Engineer: The site on this DUF6314 domain-containing protein from Aliiroseovarius mixes aromatic and aliphatic side chains with charged ones, mostly on strands. How does a nanobody cover the greasy surface without leaving polar groups stranded?

Target: MRLADFLGEWQIEREVAEETGAVHRLSGAAVFSAEPGGLLYREEGQLVTENGASFAASRVYHWCGLGDGRVKVLFADGRDFHMIDLTVAQPEDLHWCDPDQYRVSFDFSLWPTWQSVWNVSGPRKGYRMVTRYRR

Starting nanobody: EVQLQASGGGLVQAGGSLRLSCAASRSILNAIIMGWYRQAPGKQRELVASITSGGTLNYPDSVKGRFAISRDNAENTVYLQMNSLKPEDTAVYYCNTRNHLQINFWGQGTQVTVSS

Predicted starting complex, target first:
């Protein structure tokens, strides 16, 4: 995969499964747009809880190409977040925020359908967040 | 149960006060920042007040000294005390949370109308 392959609009479907058994779903869109050094990632969607409550949700990251097939993902304010190795079909990374562990994996093997999985664990929190992308 | 419900809006005379509240659940929202934003017709949504889990406060100059954000950790509720209200404060006020993944969640807004 190359960073430029992500450019444009994606439909997203997300499932969030909490340790408690609660499951929430999101439908929405993500857009990668060009910016100096890489792509701006912007996502918007509607989260619906298992009890039917609904909330607007959004996030923004910077995907910065490193020139060797790796992508550095930054938070919107420019702080380092995680890495993606686009040279492998199923890259993984760990973002440590003591005492919690944020582990991400991607699967590009069915491109142009792809997914990300966040596994979040800590003393007082736990959830798995799967986001599927298609266009 | 996931909640992000703002309440306490209404009509008030200039110079008056209102207190908004927002109850939030703790599950997926696991907020590290809670805050208030507002949007007047034809304008962009703007920050009004935020509070981190460590207690750090942030206010824009337009409301500094007039508005105060606070939280009740026992009830997982955030409040906005609005004093010395001006007609320019008229807007829909929204409660917001942000988690460690920087996913923002937005509640339903509450209308605040300040008459002269």
């Amino acid at each position: 995969m190359r960073l430029a392959d992500f450019l444009g609009e994606w439909q997203i479907e997300r499932e969030v499964a909490e340790e408690t058994g609660a499951v929430h779903r999101l439908s929405g869109a993500a857009v990668f747009s060009a910016e100096p050094g890489g792509l701006l990632y912007r996502e918007e969607g509607q989260l619906v809880t298992e009890n039917g409550a609904s909330f607007a949700a959004s996030r923004v990251y910077h995907w910065c190409g490193l020139g060797d097939g790796r992508v550095k993902v930054l938070f919107a304010d420019g702080r380092d977040f995680h890495m993606i190795d686009l040279t492998v079909a199923q890259p993984e990374d760990l973002h440590w925020c003591d005492p919690d562990q944020y582990r991400v994996s991607f699967d590009f093997s069915l491109w142009p359908t792809w997914q990300s999985v966040w596994n979040v664990s800590g003393p007082r929190k736990g959830y798995r967040m799967v986001t599927r992308y298609r266009r | 149960e996931v909640q992000l419900q703002a309440s306490g809006g209404g009509l008030v005379q200039a110079g008056g006060s209102l207190r908004l509240s927002c109850a939030a659940s703790r599950s997926i929202l696991n907020a590290i920042i809670m805050g208030w934003y507002r949007q007047a017709p034809g304008k962009q949504r703007e920050l009004v007040a935020s509070i981190t889990s460590g207690g750090t406060l942030n206010y824009p100059d337009s409301v500094k000294g007039r508005f105060a954000i606070s939280r009740d950790n026992a009830e997982n509720t955030v409040y906005l005390q609005m004093n010395s209200l001006k007609p320019e404060d008229t807007a829909v006020y929204y409660c917001n949370t942000r988690n460690h993944l920087q996913i923002n969640f937005w509640g339903q807004g509450t209308q605040v109308t300040v008459s002269s």

Analyst: All the structures and binding effects we discuss are computed, not measured. Numbering runs sequentially along each chain, without an antibody scheme. Mutations are always in the binder, and each variant is compared with the parent sequence, the best design so far.

Engineer: Is the interaction likely to be reinforced by histidine in place of Asn104, in CDR3?

Analyst: Yes, likely reinforced, and His104 joins the parent sequence. Both residues hydrogen-bond backbone to backbone with target Ser58, while binder Val2 and Ile28 lose contacts elsewhere, so the contacts don't explain the gain.

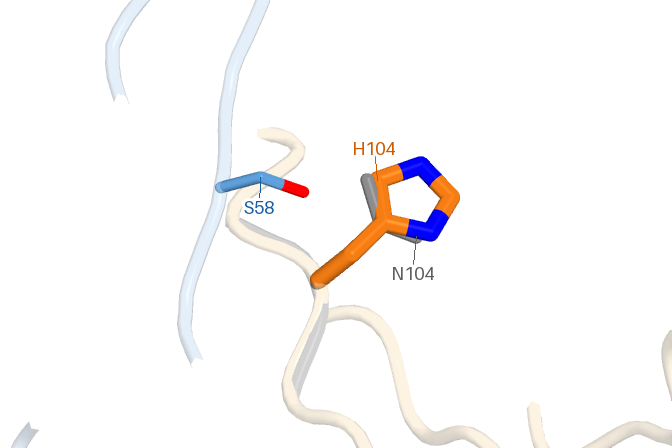
Histidine in place of Asn104 beside target Ser58, with the old side chain gray, the new one orange and the target blue. Dashes in these pictures mark polar contacts in a single prediction; the description keeps to bonds found in a majority of the models.

Engineer: How does binding shift, if at all, with serine in place of Leu29, in CDR1?

Analyst: Predicted binding shifts downward. Leucine rests against target Val16 and Tyr127, whereas serine makes no lasting contact, probably being too small and polar to cover them.

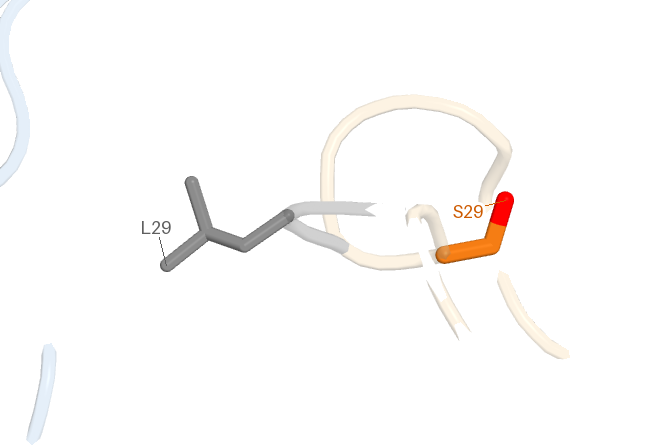
Serine in place of Leu29, with the old binder laid onto the new pose.

Engineer: Do leucine in place of Ile28, glutamate in place of Leu29 and leucine in place of Ile103 together favour or disfavour binding?

Analyst: They disfavour it in the prediction. Leu28 still meets target Phe55. Glu29 adds a backbone hydrogen bond to target Glu18 but sets a charge against target Val16 and Tyr127. Leu103 keeps target Arg59 and trades Met129 for Ser58. Either of those last two mutations could be costly.

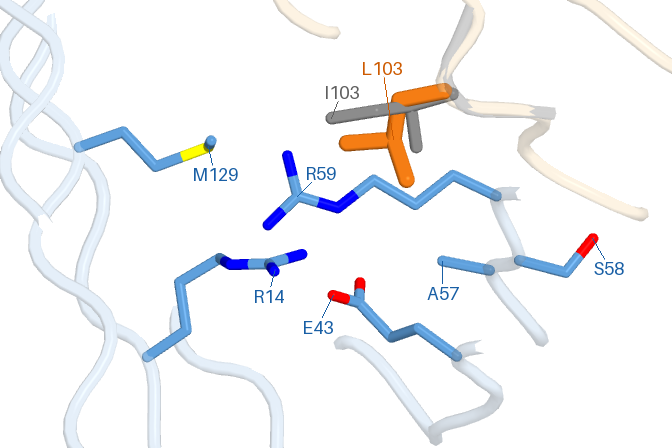
Leucine in place of Ile103, near target Ser58, Arg59 and Met129.

Engineer: Is it bad news to combine tyrosine in place of Asn30, glutamate in place of Gln102 and glutamine in place of His104?

Analyst: Neither good nor bad, as modelled. Tyr30 reaches target Tyr127 as well as Lys125, and Gln104 keeps the backbone bond. Glu102 gains a salt bridge to target Arg79, perhaps offset by nearby target Asp77. The parent sequence stays.

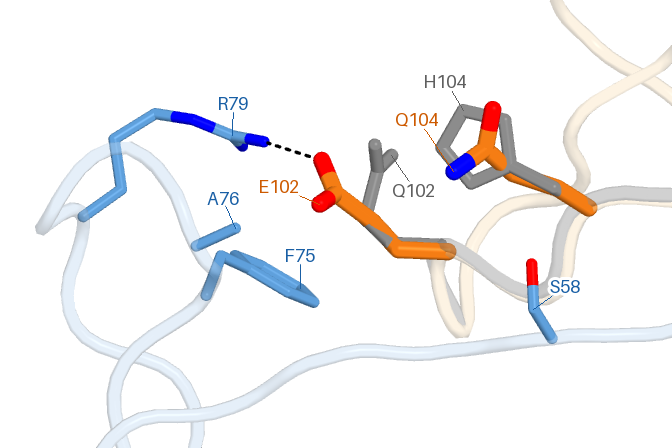
Glutamate in place of Gln102 and glutamine in place of His104, with target Ser58, Phe75 and Arg79.

Engineer: Is binding preserved, improved or reduced with lysine in place of His100, in CDR3?

Analyst: Preserved, by prediction. Lysine lies against target Cys97 and Tyr102, as histidine does, and adds a salt bridge to target Asp100. That pairing may only repay the cost of shedding water, and the mutation isn't adopted.

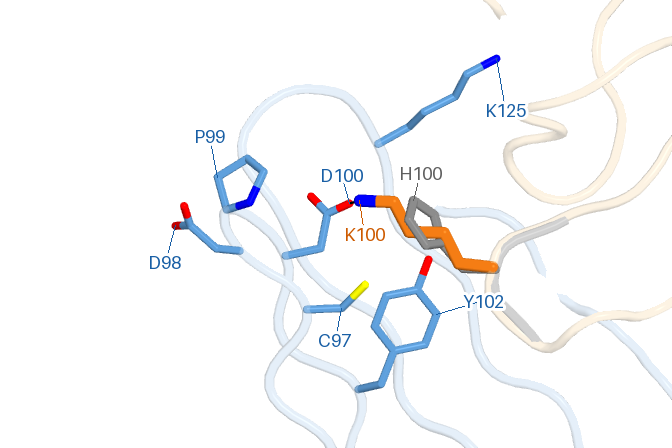
Lysine in place of His100, with target Cys97, Asp100 and Tyr102.

Engineer: Assess whether asparagine in place of Leu101 with tryptophan in place of Phe105, both in CDR3, damages binding.

Analyst: It does; predicted binding suffers badly. Leu101 normally nestles among target Phe81, Tyr102, Trp118 and Met129, and Phe105 against target Leu47 and Ala57. The variant cannot be placed reliably, so blaming a polar amide in that greasy pocket is only an inference.

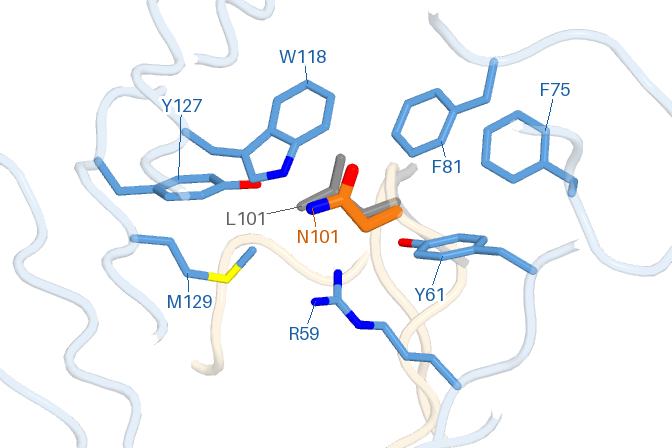
Asparagine in place of Leu101, with target Tyr61, Phe81, Trp118 and Met129.

Engineer: Is methionine in place of Phe105 likely to reinforce the interaction?

Analyst: No, it is likely left as is, and the parent sequence stands. Methionine keeps target Leu47 and Ala57 and adds Phe55, while binder Leu101 loses target Met129. An aromatic ring seems dispensable here.

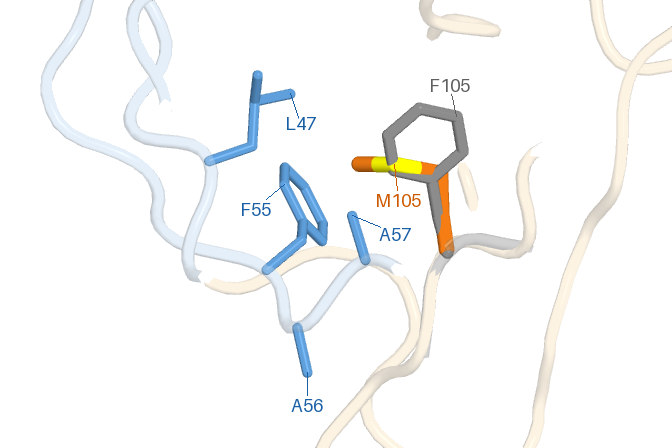
Methionine in place of Phe105, with target Leu47, Phe55 and Ala57.

Engineer: How does binding shift with aspartate in place of Ser27, proline in place of Ile28 and arginine in place of Leu101?

Analyst: Computed binding shifts sharply downward, and the nanobody sits differently. Asp27 pairs with target Arg59, but Pro28 leaves target Phe55 and Arg101 finds no stable partner. The pocket plausibly rejects a charge, though the CDR1 mutations may contribute.

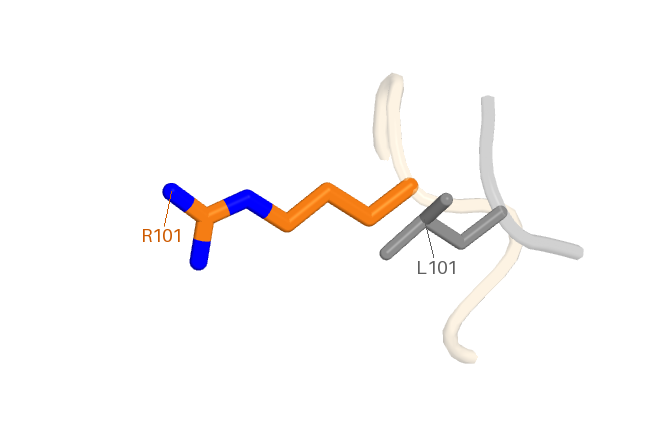
Arginine in place of Leu101, with the old binder laid onto the new pose.

Engineer: Does valine in place of Ile28 with asparagine in place of Phe105 favour or disfavour binding?

Analyst: It strongly disfavours predicted binding. Val28 keeps target Phe55 and adds Thr49, but Asn105 only grazes the patch around target Leu47 and Ala57. Lost hydrophobic cover there is the likelier cause.

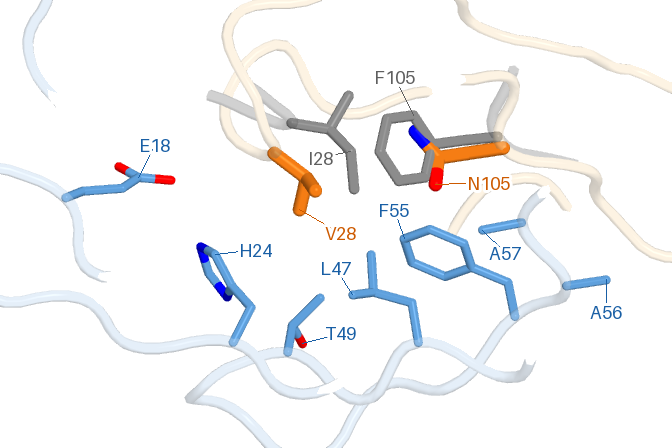
Valine in place of Ile28 and asparagine in place of Phe105, with target Leu47, Thr49, Phe55 and Ala57.

Engineer: Is arginine in place of Ser27, along with valine in place of Ile28 and asparagine in place of Phe105, bad news?

Analyst: Yes, very bad news for modelled binding. Arg27 forms a salt bridge with target Glu18, which serine merely brushes, and Val28 and Asn105 both touch target Phe55. The new charge pair apparently cannot make up for phenylalanine's lost packing.

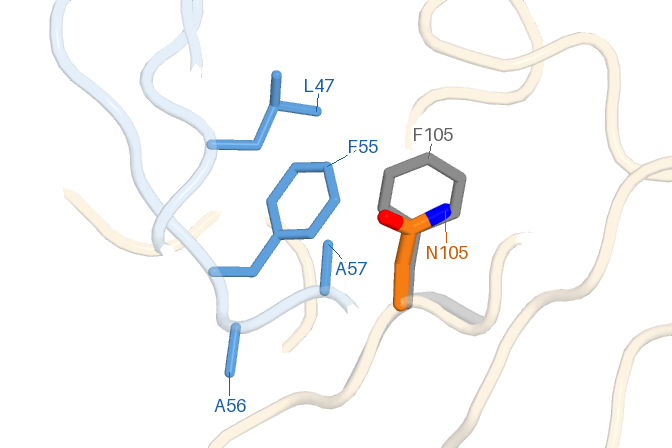
Asparagine in place of Phe105, with target Leu47, Phe55 and Ala57.

Engineer: Is binding preserved, improved or reduced with tyrosine in place of Asn30 and valine in place of Phe105?

Analyst: Improved, by prediction, and both enter the parent sequence. Where asparagine meets only target Lys125, the broader tyrosine also covers Glu18 and Tyr127. Val105 keeps target Leu47 and exchanges Ala57 for Phe55, and binder Leu29 now reaches that leucine too. Neither mutation can take sole credit.

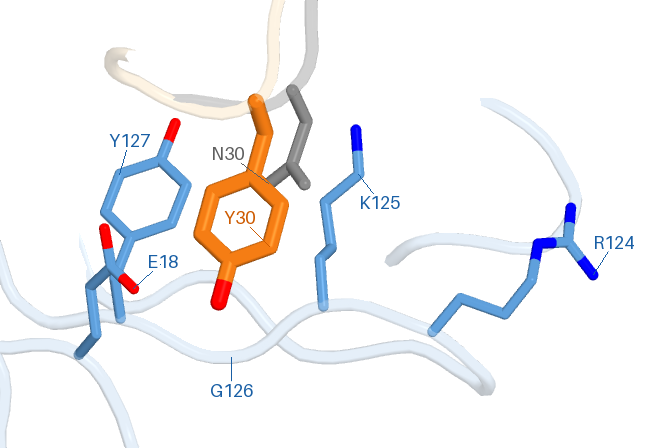
Tyrosine in place of Asn30, with target Glu18, Lys125 and Tyr127.

Engineer: Assess whether lysine in place of His100 with glutamate in place of Gln102 damages binding.

Analyst: It doesn't; predicted binding is stable. Lys100 keeps histidine's packing but loses its hydrogen bond to target His95, while Glu102 pairs with target Arg79. The parent sequence is unchanged.

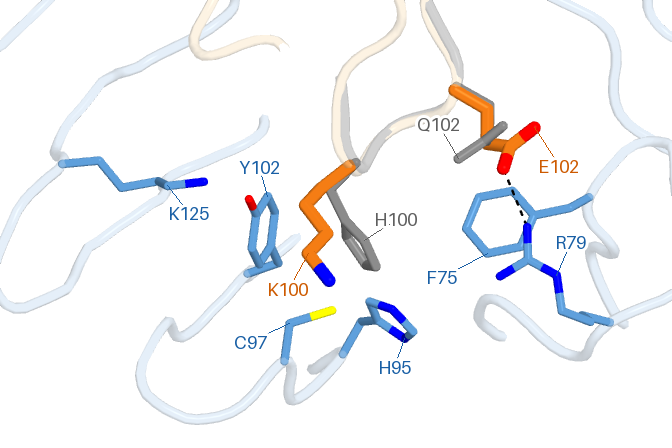
Lysine in place of His100 and glutamate in place of Gln102, with target Arg79, His95 and Cys97.

Engineer: Is glutamate in place of Gln102, alone, likely to reinforce the interaction?

Analyst: No, likely left as is, so it isn't kept. Either side chain leans on target Phe75. Glutamate's attraction to target Arg79 may be cancelled by repulsion from target Asp77.

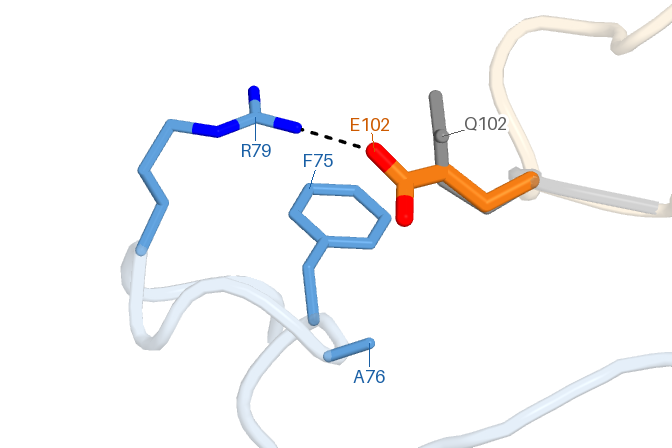
Glutamate in place of Gln102, with target Phe75 and Arg79.

Engineer: How does binding shift with valine in place of Met34, lysine in place of His100 and glutamate in place of Gln102?

Analyst: Predicted binding shifts upward, and all three are carried forward. The latter two are neutral as a pair, so Val34 makes the difference in this background. Neither methionine nor valine there holds a target contact, suggesting an indirect effect, perhaps on how CDR1 sits. Binder Tyr30 gains a hydrogen bond to target Glu18, and binder Gln3 takes over from Val2 and Ile28 against target Phe55.

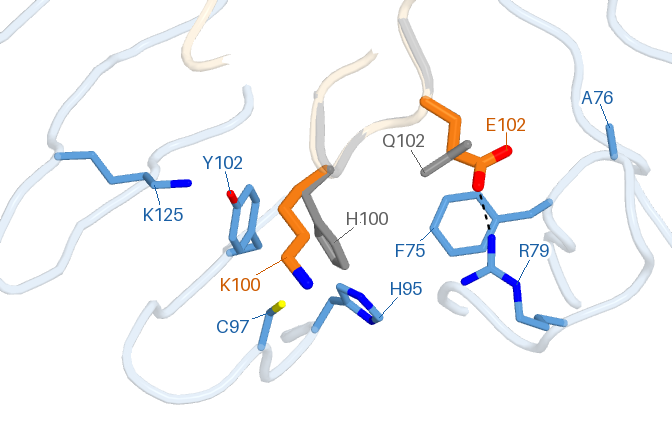
Lysine in place of His100 and glutamate in place of Gln102, with target Phe75, Arg79, Cys97 and Tyr102.

Engineer: Does phenylalanine in place of Leu101 favour or disfavour binding?

Analyst: It heavily disfavours computed binding. The nanobody moves, and the ring lies on target Val16, Glu18, His24 and Tyr127, abandoning leucine's pocket and its backbone hydrogen bond to target Tyr61. Shape seems to matter as well as greasiness.

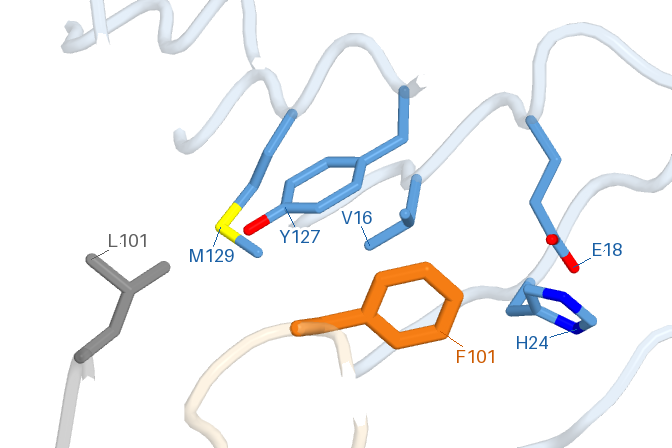
Phenylalanine in place of Leu101, with target Val16, Glu18, His24 and Tyr127 and the old binder laid onto the new pose.

Engineer: Are serine in place of Leu29, threonine in place of Leu101 and glycine in place of Ile103 bad news together?

Analyst: Yes, very bad news for expected binding, and no dependable arrangement emerges. In the parent sequence, these residues cover target Val16 and Leu47, the aromatic pocket, and target Arg59 and Met129. Shrinking all three probably removes too much hydrophobic surface.

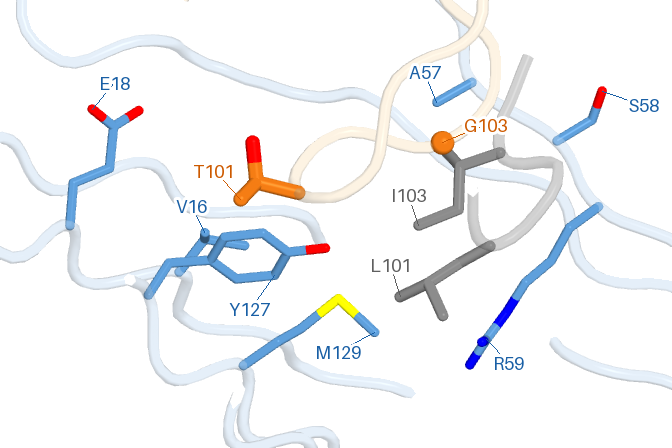
Threonine in place of Leu101 and glycine in place of Ile103, laid onto the earlier pose, with target Arg59, Tyr127 and Met129.

Engineer: Which design comes out best overall?

Analyst: The one carrying Tyr30, Val34, Lys100, Glu102, His104 and Val105, predicted to bind far better than the start: EVQLQASGGGLVQAGGSLRLSCAASRSILYAIIVGWYRQAPGKQRELVASITSGGTLNYPDSVKGRFAISRDNAENTVYLQMNSLKPEDTAVYYCNTRNKLEIHVWGQGTQVTVSS

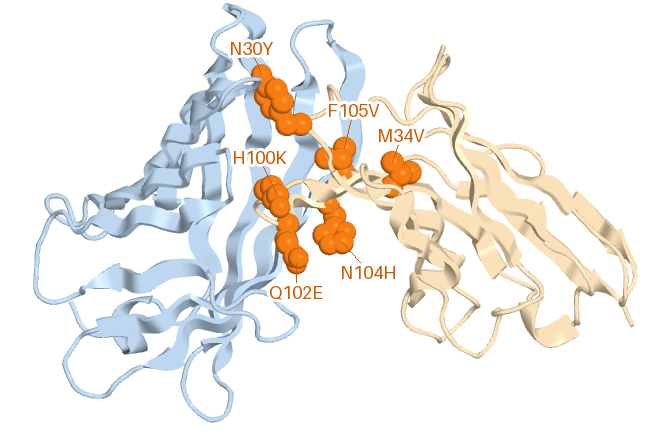
The whole final complex, target pale blue and binder pale orange, with side chains that differ from the start as orange spheres.

Engineer: What does this target want from a binder?

Analyst: The predictions favour a well-fitted hydrophobic CDR3: Leu101 in the aromatic pocket, Ile103 against target Arg59 and Met129, and a nonpolar residue at 105, whether phenylalanine, methionine or valine. Binder positions 104 and 106 bond backbone to backbone with the target strand at Ser58 and Ala56, with histidine preferred to asparagine at 104. In CDR1, the predictions favour Leu29, Tyr30 when accompanied by Val105, and Val34 alongside Lys100 and Glu102.

Added salt bridges offer little by themselves. The choices to avoid are serine at 29, phenylalanine at 101 and, judging from combined mutations, polar or charged residues at 101 and asparagine at 105.